Building an antibody interface on a DUF4288 domain, mutation by mutation

The target is a bacterial DUF4288 domain-containing protein, shown here as what may be one domain of a longer chain: MQQNFYIAVLLYESAADAQDYQPLYEECFILVKAATREEAEKQAIAYAGQPYSYTNEYGEKITWSLKRIVDINKVLDDQLNGVSELYARHFRNYAAYRLFEPHLDGSL

The binder is an antibody Fv, a VH and a VL domain, and it began as: VH: EVQLVESGGGLVQPGGSLRLSCATSGFTIKENFMSWVRQAPGKGLVWIGEVIPNDNRTNYTPSLKDQFTISRDNAKNTLYLQMNSLRAEDTAVYYCTRALGGKRGGSPGFFDYWGQGTLVTVSS VL: DIQMTQSPSSLSASVGDRVTITCRASQDINSYLNWYQQKPGKAPKLLIYYASKLESGVPSRFSGSGSGTDFTFTISSLQPEDIATYYCQQYFSLPTTFGQGTKLEIK

Backbone model:
């Protein structure tokens, strides 16, 4: 079975036992070598593993867990040499994107 | 092709010891979470413990920790279960499993490859 | 430790029936739950992981749903080869634990 490269986009969510805790989110892009999209998804979920917990500076127990696999996209190149496009997506709402992206003076 | 083959089961007297082996092929045991799971006759599945990738550290079901020791020989691609002070309730089929997973959350949880199991009978 | 309770413990159904098995966790495990099939004399086989994701090669009549504490496993149209015992497993925390099993028989 031929192996392909995939980019999986994982979204993690934090939680705490504090009443007014605001969740923090982490978007993680991982490269996965797999024969199919389904196998890449399985590898991505396994990579996330079980939830991770720690105590923050305020004494709150923070737990990070996988919220969802946002996307899994096949990389067109079967060899990663020099410049390779790994991930691309389209959207129409630039104003929303600017508000999201800190490098465009956004803040989420 | 991924294969796991348990061996070393048999009849043992109460209080005795036994070492089970799990020969693996088709993957590098050092780089994977490996677990032992047992099943008493007519009963459900009980996770015994695991060994961590690239590491000699192990985790166990707390009630079994003092009785069982999991180890591996990376050169032989073989997982071991040392069982001590055996009692009748330790009679079970013992399975070797591989868990596909990563580093972020620790133990990965998916047991996607299982051996055929080896029967251990603890009886007078 | 997280306790996993399956219902029913056993069940009989006819070929073509919709079969539902439930699994309850003693605490919130998010979606960190797997389902296994074990045929007599064989090792368990992973069917569903992460509550609802179908393992490769598993027929589409099998499905899983739920999150938090209550989970459901469904066979949409029972086939003769589905005679087995089914187990849920949480992997939210160590030690990973299994439900007591549900034995499925054909009438």
């Amino acid at each position: 079975m031929q192996q392909n490269f995939y980019i999986a986009v994982l979204l993690y969510e934090s939680a705490a036992d504090a009443q007014d805790y605001q969740p923090l989110y982490e978007e993680c892009f991982i490269l996965v070598k797999a024969a199919t999209r389904e196998e890449a998804e399985k590898q991505a979920i396994a990579y996330a593993g079980q939830p991770y917990s720690y105590t923050n500076e305020y004494g709150e127990k923070i737990t990070w867990s996988l919220k969802r696999i946002v996307d899994i996209n096949k990389v067109l190149d079967d060899q990663l040499n020099g410049v390779s496009e790994l991930y691309a997506r389209h959207f129409r709402n630039y104003a929303a994107y600017r508000l999201f992206e800190p490098h465009l003076d956004g803040s989420l | 092709e991924v294969q796991l083959v348990e061996s070393g089961g048999g009849l043992v007297q109460p209080g005795g010891s036994l070492r089970l082996s799990c020969a693996t092929s088709g993957f590098t045991i050092k780089e994977n979470f490996m677990s032992w799971v047992r099943q008493a006759p007519g009963k459900g599945l009980v996770w015994i413990g695991e060994v961590i990738p690239n590491d000699n550290r192990t985790n166990y079901t707390p009630s079994l920790k003092d009785q069982f020791t999991i180890s591996r020989d990376n050169a032989k691609n073989t997982l071991y279960l040392q069982m001590n002070s055996l009692r009748a309730e330790d009679t079970a089929v013992y399975y070797c499993t591989r868990a596909l997973g990563g580093k972020r959350g620790g133990s990965p949880g998916f047991f996607d490859y299982w051996g055929q199991g080896t029967l251990v009978t603890v009886s007078s | 430790d997280i306790q996993m309770t399956q219902s029913p413990s056993s069940l009989s159904a006819s070929v073509g029936d919709r079969v539902t098995i439930t699994c309850r966790a003693s605490q919130d495990i998010n979606s960190y739950l797997n389902w296994y099939q074990q045929k007599p004399g064989k090792a368990p086989k992973l069917l569903i992981y992460y509550a609802s994701k179908l393992e490769s090669g598993v027929p589409s009549r099998f499905s899983g749903s739920g999150s938090g504490t209550d989970f459901t496993f469904t066979i949409s149209s029972l086939q003769p080869e589905d005679i087995a015992t089914y187990y849920c497993q949480q992997y939210f925390s160590l030690p990973t634990t299994f439900g007591q099993g549900t034995k499925l028989e054909i009438k």

Residues are numbered sequentially along each chain as shown, not by an antibody numbering scheme. The structures are models, and every reported effect on binding comes from a computed interface score, not from an experiment. Whether any of these designs binds in reality is unknown.

The site on the target combines a helix, the loop after it and neighbouring strands. The helix offers charged E38, E39, E41 and K42, then I45, A46 and Y47. The loop contributes G49, Q50 and P51, and the strands add Y12, E26, Y52, S65 and L66. In the starting model, the long CDR-H3 of VH covered much of this surface. Its L100 and F110 lay against the helix, R104 paired with E26, and D112 paired with K42. VL brought a group of aromatic residues, Y32, Y49, Y50 and F92, along with K53 and E55, which formed salt bridges to E41 and K42.

Each candidate below carried one or two mutations and was compared with the parent, the best design up to that point.

One candidate combined R104M and P108W, both in CDR-H3 of VH. It ranked lower than the parent, which was kept. In the parent, R104 packed against the target's Y12 and formed a salt bridge with E26, while P108 only grazed A46. The mutated complex had no reliable modelled placement, so its new contacts are unknown. A likely factor is that methionine, being uncharged, cannot replace the salt bridge, though the tryptophan may share the blame.

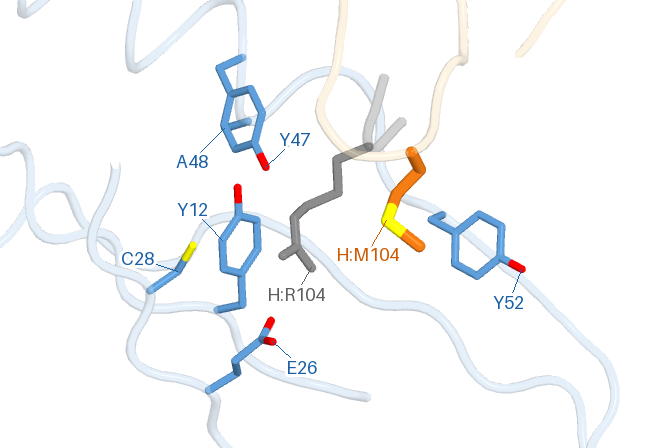
VH R104M, with the old side chain in gray, the new one in orange and target residues, including Y12, E26 and Y52, in blue. Dashes in these pictures mark polar contacts in a single prediction; the text follows the consensus of the predictions, so the two can differ.

The next candidate paired G101P in CDR-H3 of VH with Y49H, a framework position in VL. The modelled interface deteriorated, and the parent stayed. G101 had made only slight contact with A46 and Y47, whereas Y49 had packed on K42 and I45. Here too the model gave no dependable pose. Histidine is smaller than tyrosine and may cover I45 less well, but the proline changed at the same time, so the cause cannot be assigned.

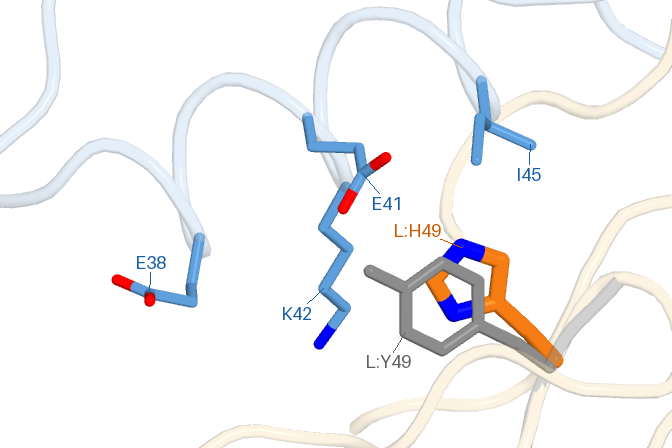
VL Y49H laid onto the earlier design's pose, near target residues E38, E41, K42 and I45.

L100K in CDR-H3 of VH came together with F92L in CDR-L3 of VL. This pair was inferior by the score, and neither mutation was carried forward. L100 had rested on A46 and F92 on P51, both largely nonpolar contacts. No trustworthy arrangement emerged for the new side chains. Placing a charged lysine where leucine had met an alanine is a plausible reason for the drop, but the change at F92 was not tested separately.

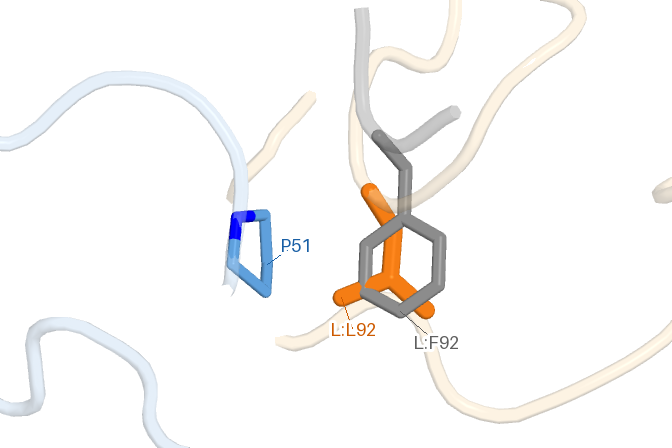
VL F92L beside target residue P51.

Another candidate trimmed two aromatic residues, with F110L in CDR-H3 of VH and Y32F in CDR-L1 of VL. Predicted affinity was lower, so the parent remained. F110 had packed across K42, I45 and A46. Y32 had packed on Q50, P51 and S65, and its side chain had hydrogen-bonded to the backbone of L66. The variant's pose was too uncertain to read. Phenylalanine lacks tyrosine's hydroxyl and so cannot make that hydrogen bond, which may have contributed alongside the loss of the ring at 110.

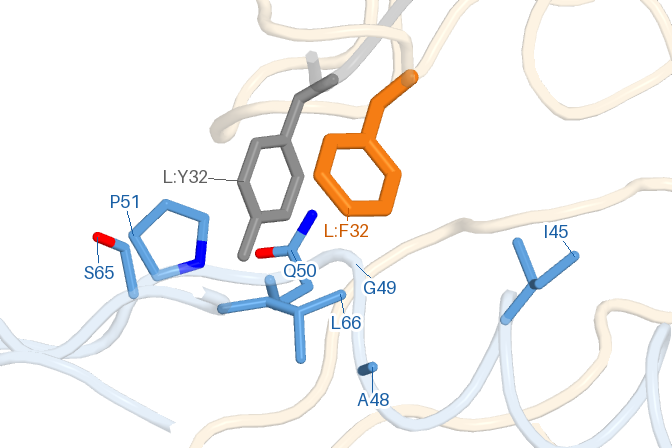
VL Y32F among target residues including I45, Q50, P51, S65 and L66.

Two neighbours in CDR-L3 of VL changed next, as F92A and S93E. The score barely moved, and the parent was retained. F92 gave up its packing on P51, but the backbone at A92 now hydrogen-bonded to Q50. Position 93 touched Q50 only lightly both before and after. Elsewhere, VL N30 lost its hydrogen bond to S65. The new backbone bond may have offset the lost aromatic contact, so the ring at 92 did not look indispensable in this setting.

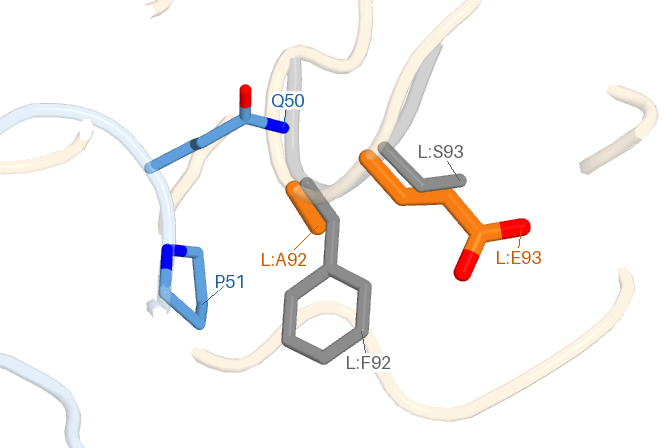
VL F92A and S93E near target residues Q50 and P51.

L100V in CDR-H3 of VH was then joined with Y32E in CDR-L1 of VL. The result ranked below the parent, which carried on unchanged. L100 had packed on A46, and Y32 had combined broad packing with its hydrogen bond to the backbone of L66. The altered complex could not be placed with confidence. Glutamate has no aromatic ring to lay over Q50 and P51 and brings a negative charge, a reasonable suspect, although valine's smaller size could matter too.

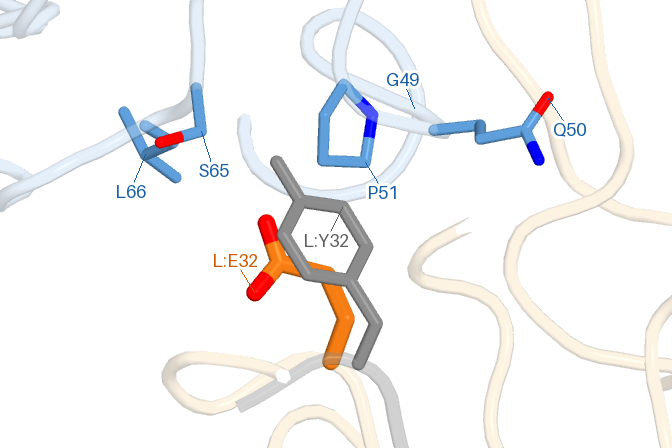
VL Y32E near target residues G49, Q50, P51, S65 and L66.

G105I in CDR-H3 of VH accompanied Y50R in CDR-L2 of VL. By the score this candidate was worse, and the parent held its place. G105 had only brushed A48, Q50 and P51. Y50 had packed on I45 and L66, with a side-chain hydrogen bond to the backbone of L66. The prediction offered no firm pose for the replacements. Arginine puts a positive charge where an aromatic ring had met nonpolar residues, which may have hurt, but the bulky isoleucine is an equally open explanation.

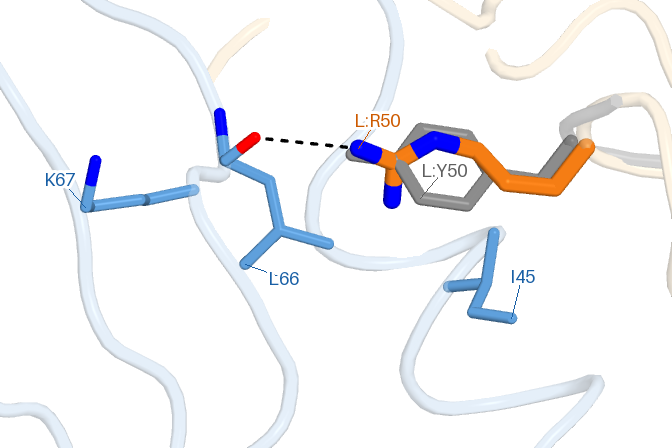
VL Y50R near target residues I45, L66 and K67.

Position 105 changed again in a candidate with G105A in VH and Y49Q in the VL framework. The modelled interface was poorer than the parent's, so both changes were dropped. The glycine's contacts had been slight, while Y49 had packed on K42 and I45. Once more there was no settled pose to compare. Glutamine has no aromatic ring, so weaker cover over I45 is a sensible inference, with the alanine's own effect unresolved.

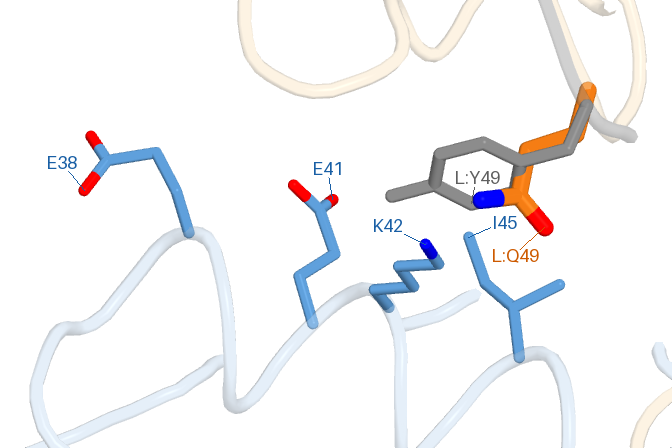
VL Y49Q near target residues E38, E41, K42 and I45.

G102V, in CDR-H3 of VH, was tested alone. Its predicted affinity was essentially level with the parent's, and the parent was kept. The glycine had lightly touched A46 and Y47, and the valine packed properly on Y47. A larger nonpolar side chain thus gained contact without a matching gain in score, and the contacts do not show why.

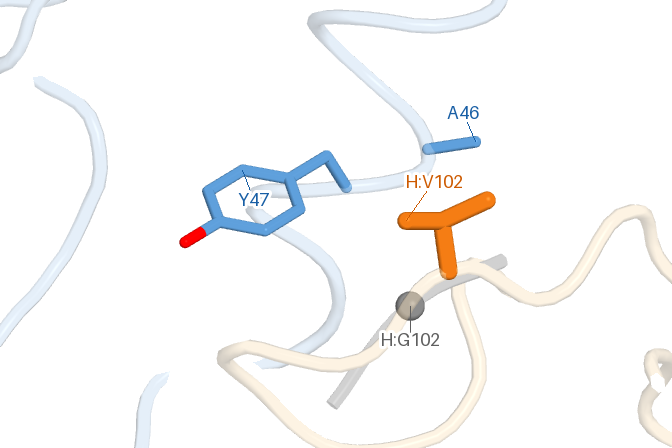
VH G102V beside target residues A46 and Y47.

The following candidate held two CDR-H3 mutations in VH, G105T and G109V. It ranked far higher than the parent and became the new parent. T105 packed on Q50 and Y52 and hydrogen-bonded to Q50, where the glycine had made only slight contacts. V109 packed on A46, a residue G109 had not steadily reached. These gains came despite losses in VL: N30's hydrogen bond to S65, Y32's packing on S65 and Y50's hydrogen bond to the backbone of L66. Threonine offers both bulk and polarity beside Q50, and valine suits a nonpolar alanine, but the two effects were not separated.

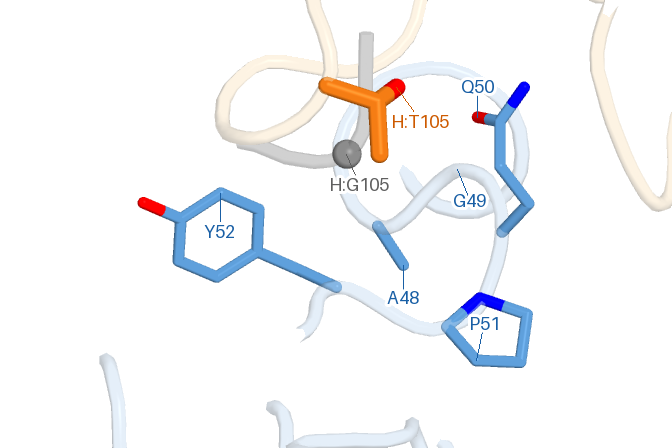
VH G105T near target residues A48, G49, Q50, P51 and Y52.

On that new parent, G102S in CDR-H3 of VH was combined with Y91E in CDR-L3 of VL. The modelled interface deteriorated sharply, and the parent stood. S102 formed a backbone-to-backbone hydrogen bond with A46, and its side chain bonded to the backbone of Y47. VL Y32 also gained contacts with G49. Against that, position 91 lost its backbone hydrogen bond to Q50, K103 lost one to Y47, T105 lost its bond to Q50, and F110 no longer packed on I45. Those scattered losses probably outweighed the gains, but they cannot be traced to one mutation.

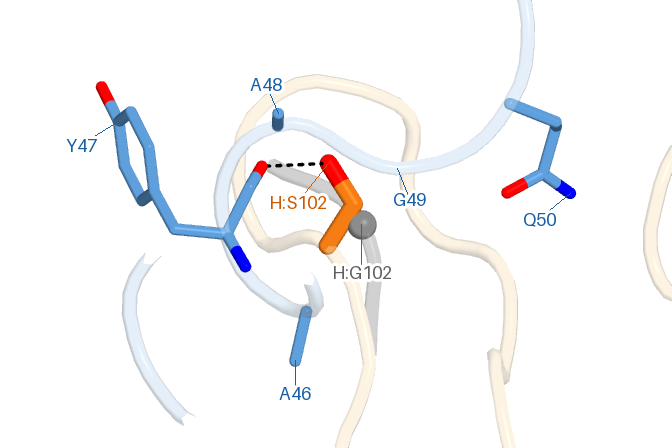
VH G102S near target residues A46, Y47, A48, G49 and Q50.

Y50D, in CDR-L2 of VL, was a single mutation. It scored about the same as the parent, which was not replaced. Both tyrosine and aspartate packed on I45 in the models, though the nearby salt bridge between K53 and E41 disappeared. One possibility is that the new negative charge drew K53 away from E41. Whatever the cause, the score registered little net effect.

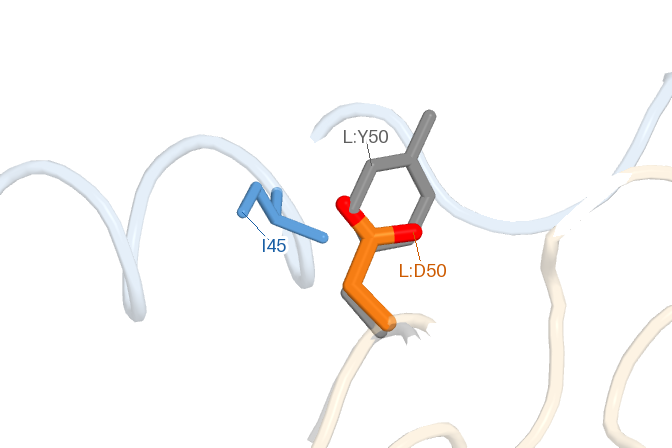
VL Y50D beside target residue I45.

D112E in CDR-H3 of VH was paired with Y91W in CDR-L3 of VL. This candidate was superior by the score and became the parent. D112 had been only grazing K42, while the longer E112 packed on it and formed a salt bridge. W91 packed on I45 and G49, replacing a tyrosine whose backbone had hydrogen-bonded to Q50. T105 also lost its hydrogen bond to Q50. The extra reach of glutamate and the larger aromatic surface of tryptophan both fit the improvement, without showing how much each contributed.

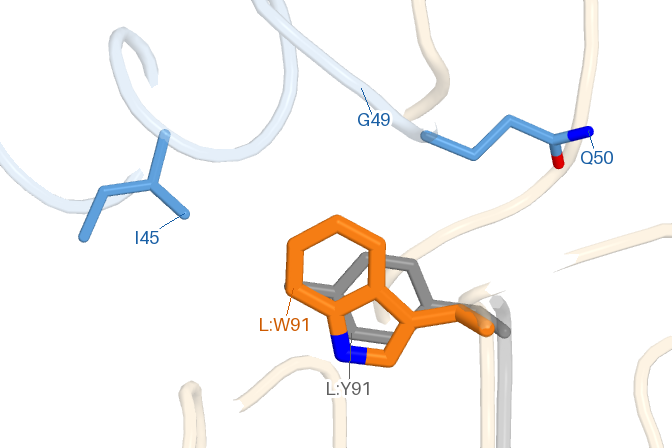
VL Y91W near target residues I45, G49 and Q50.

G106P, also in CDR-H3 of VH, was tested by itself. It ranked higher than the parent and was carried forward. Neither the glycine nor the proline made steady contact with the target, and two contacts elsewhere vanished: T105's packing on Y52 and K53's packing on E41. The contacts therefore do not explain the gain. Proline is less flexible than glycine, so a steadier loop is possible, but that remains a guess.

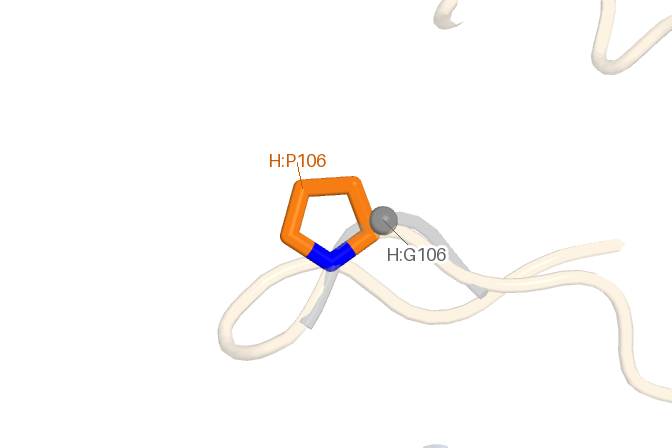
VH G106P, with no target residue close enough to be drawn.

R104L in CDR-H3 of VH came with Y32V in CDR-L1 of VL. Predicted affinity fell heavily, and the parent was left as it was. R104 had packed on Y12 and Y52 and paired with E26, whereas L104 made no steady contact. Y32 had packed on Q50 and P51, and V32 only skimmed P51. A new backbone hydrogen bond from VL L94 to Q50 did not make up the difference. Losing both a charge pair and an aromatic contact is a reasonable explanation, with the shares unknown.

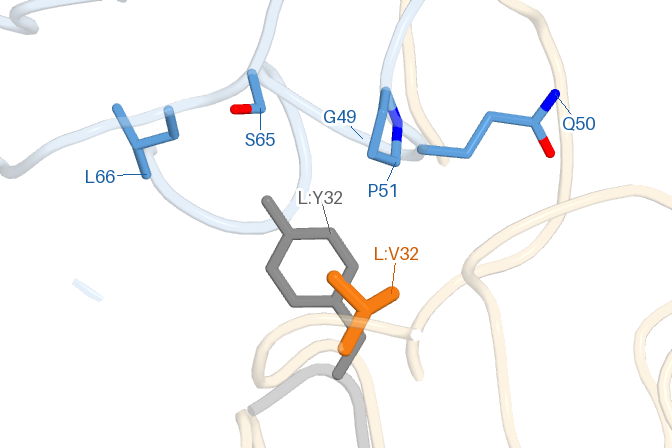
VL Y32V near target residues G49, Q50, P51, S65 and L66.

The best design overall was therefore the parent carrying G105T, G106P, G109V and D112E in VH and Y91W in VL. It ranked far above the starting design, and its modelled interface was confident: VH: EVQLVESGGGLVQPGGSLRLSCATSGFTIKENFMSWVRQAPGKGLVWIGEVIPNDNRTNYTPSLKDQFTISRDNAKNTLYLQMNSLRAEDTAVYYCTRALGGKRTPSPVFFEYWGQGTLVTVSS VL: DIQMTQSPSSLSASVGDRVTITCRASQDINSYLNWYQQKPGKAPKLLIYYASKLESGVPSRFSGSGSGTDFTFTISSLQPEDIATYYCQQWFSLPTTFGQGTKLEIK

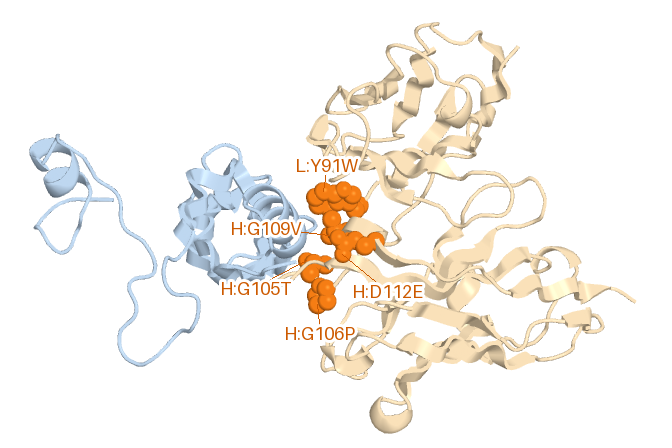
The whole final complex, with the target in pale blue, the binder in pale orange and the side chains that differ from the start shown as orange spheres.

What do the predictions favor in a binder for this target? The helix face around I45 and A46 calls for nonpolar and aromatic cover. In the final model this came from VH L100, V109 and F110 and from VL Y50 and W91, with VL Y49 packing on neighbouring K42. Replacements at L100, F110 and Y49 all appeared in lower-ranked pairs, so keeping the originals is the cautious choice. Y50 looked more forgiving, since aspartate alone changed little, while arginine was tried only in a pair that ranked lower.

Charge matters at the edges. An arginine at VH 104 can pair with E26, and both candidates that replaced it with an uncharged residue fared worse, each alongside a second mutation. An acidic residue at VH 112 suits K42, and glutamate made the fuller contact, although it also sat close to the like-charged E39. VL K53 and E55 add pairings with E41 and K42.

Near Q50 and P51, tyrosine at VL 32 is worth keeping: phenylalanine, glutamate and valine all sat in pairs that lost ground. Phenylalanine at VL 92 seems less critical, since one pair without it held level. At VH 105, threonine belonged to a much improved pair, while alanine and isoleucine belonged to poorer ones. Its hydrogen bond to Q50 later disappeared without costing the design its rank, so that bond alone may not be the reason.

The main things to avoid are giving up the charge at VH 104, stripping the aromatic residue from VL 32, and putting an acid at VL 91, with the reminder that each was seen only in combination. Proline helped on its own at VH 106, but at VH 101 it was part of a weaker pair, so the predictions support it at that one position and not throughout the loop.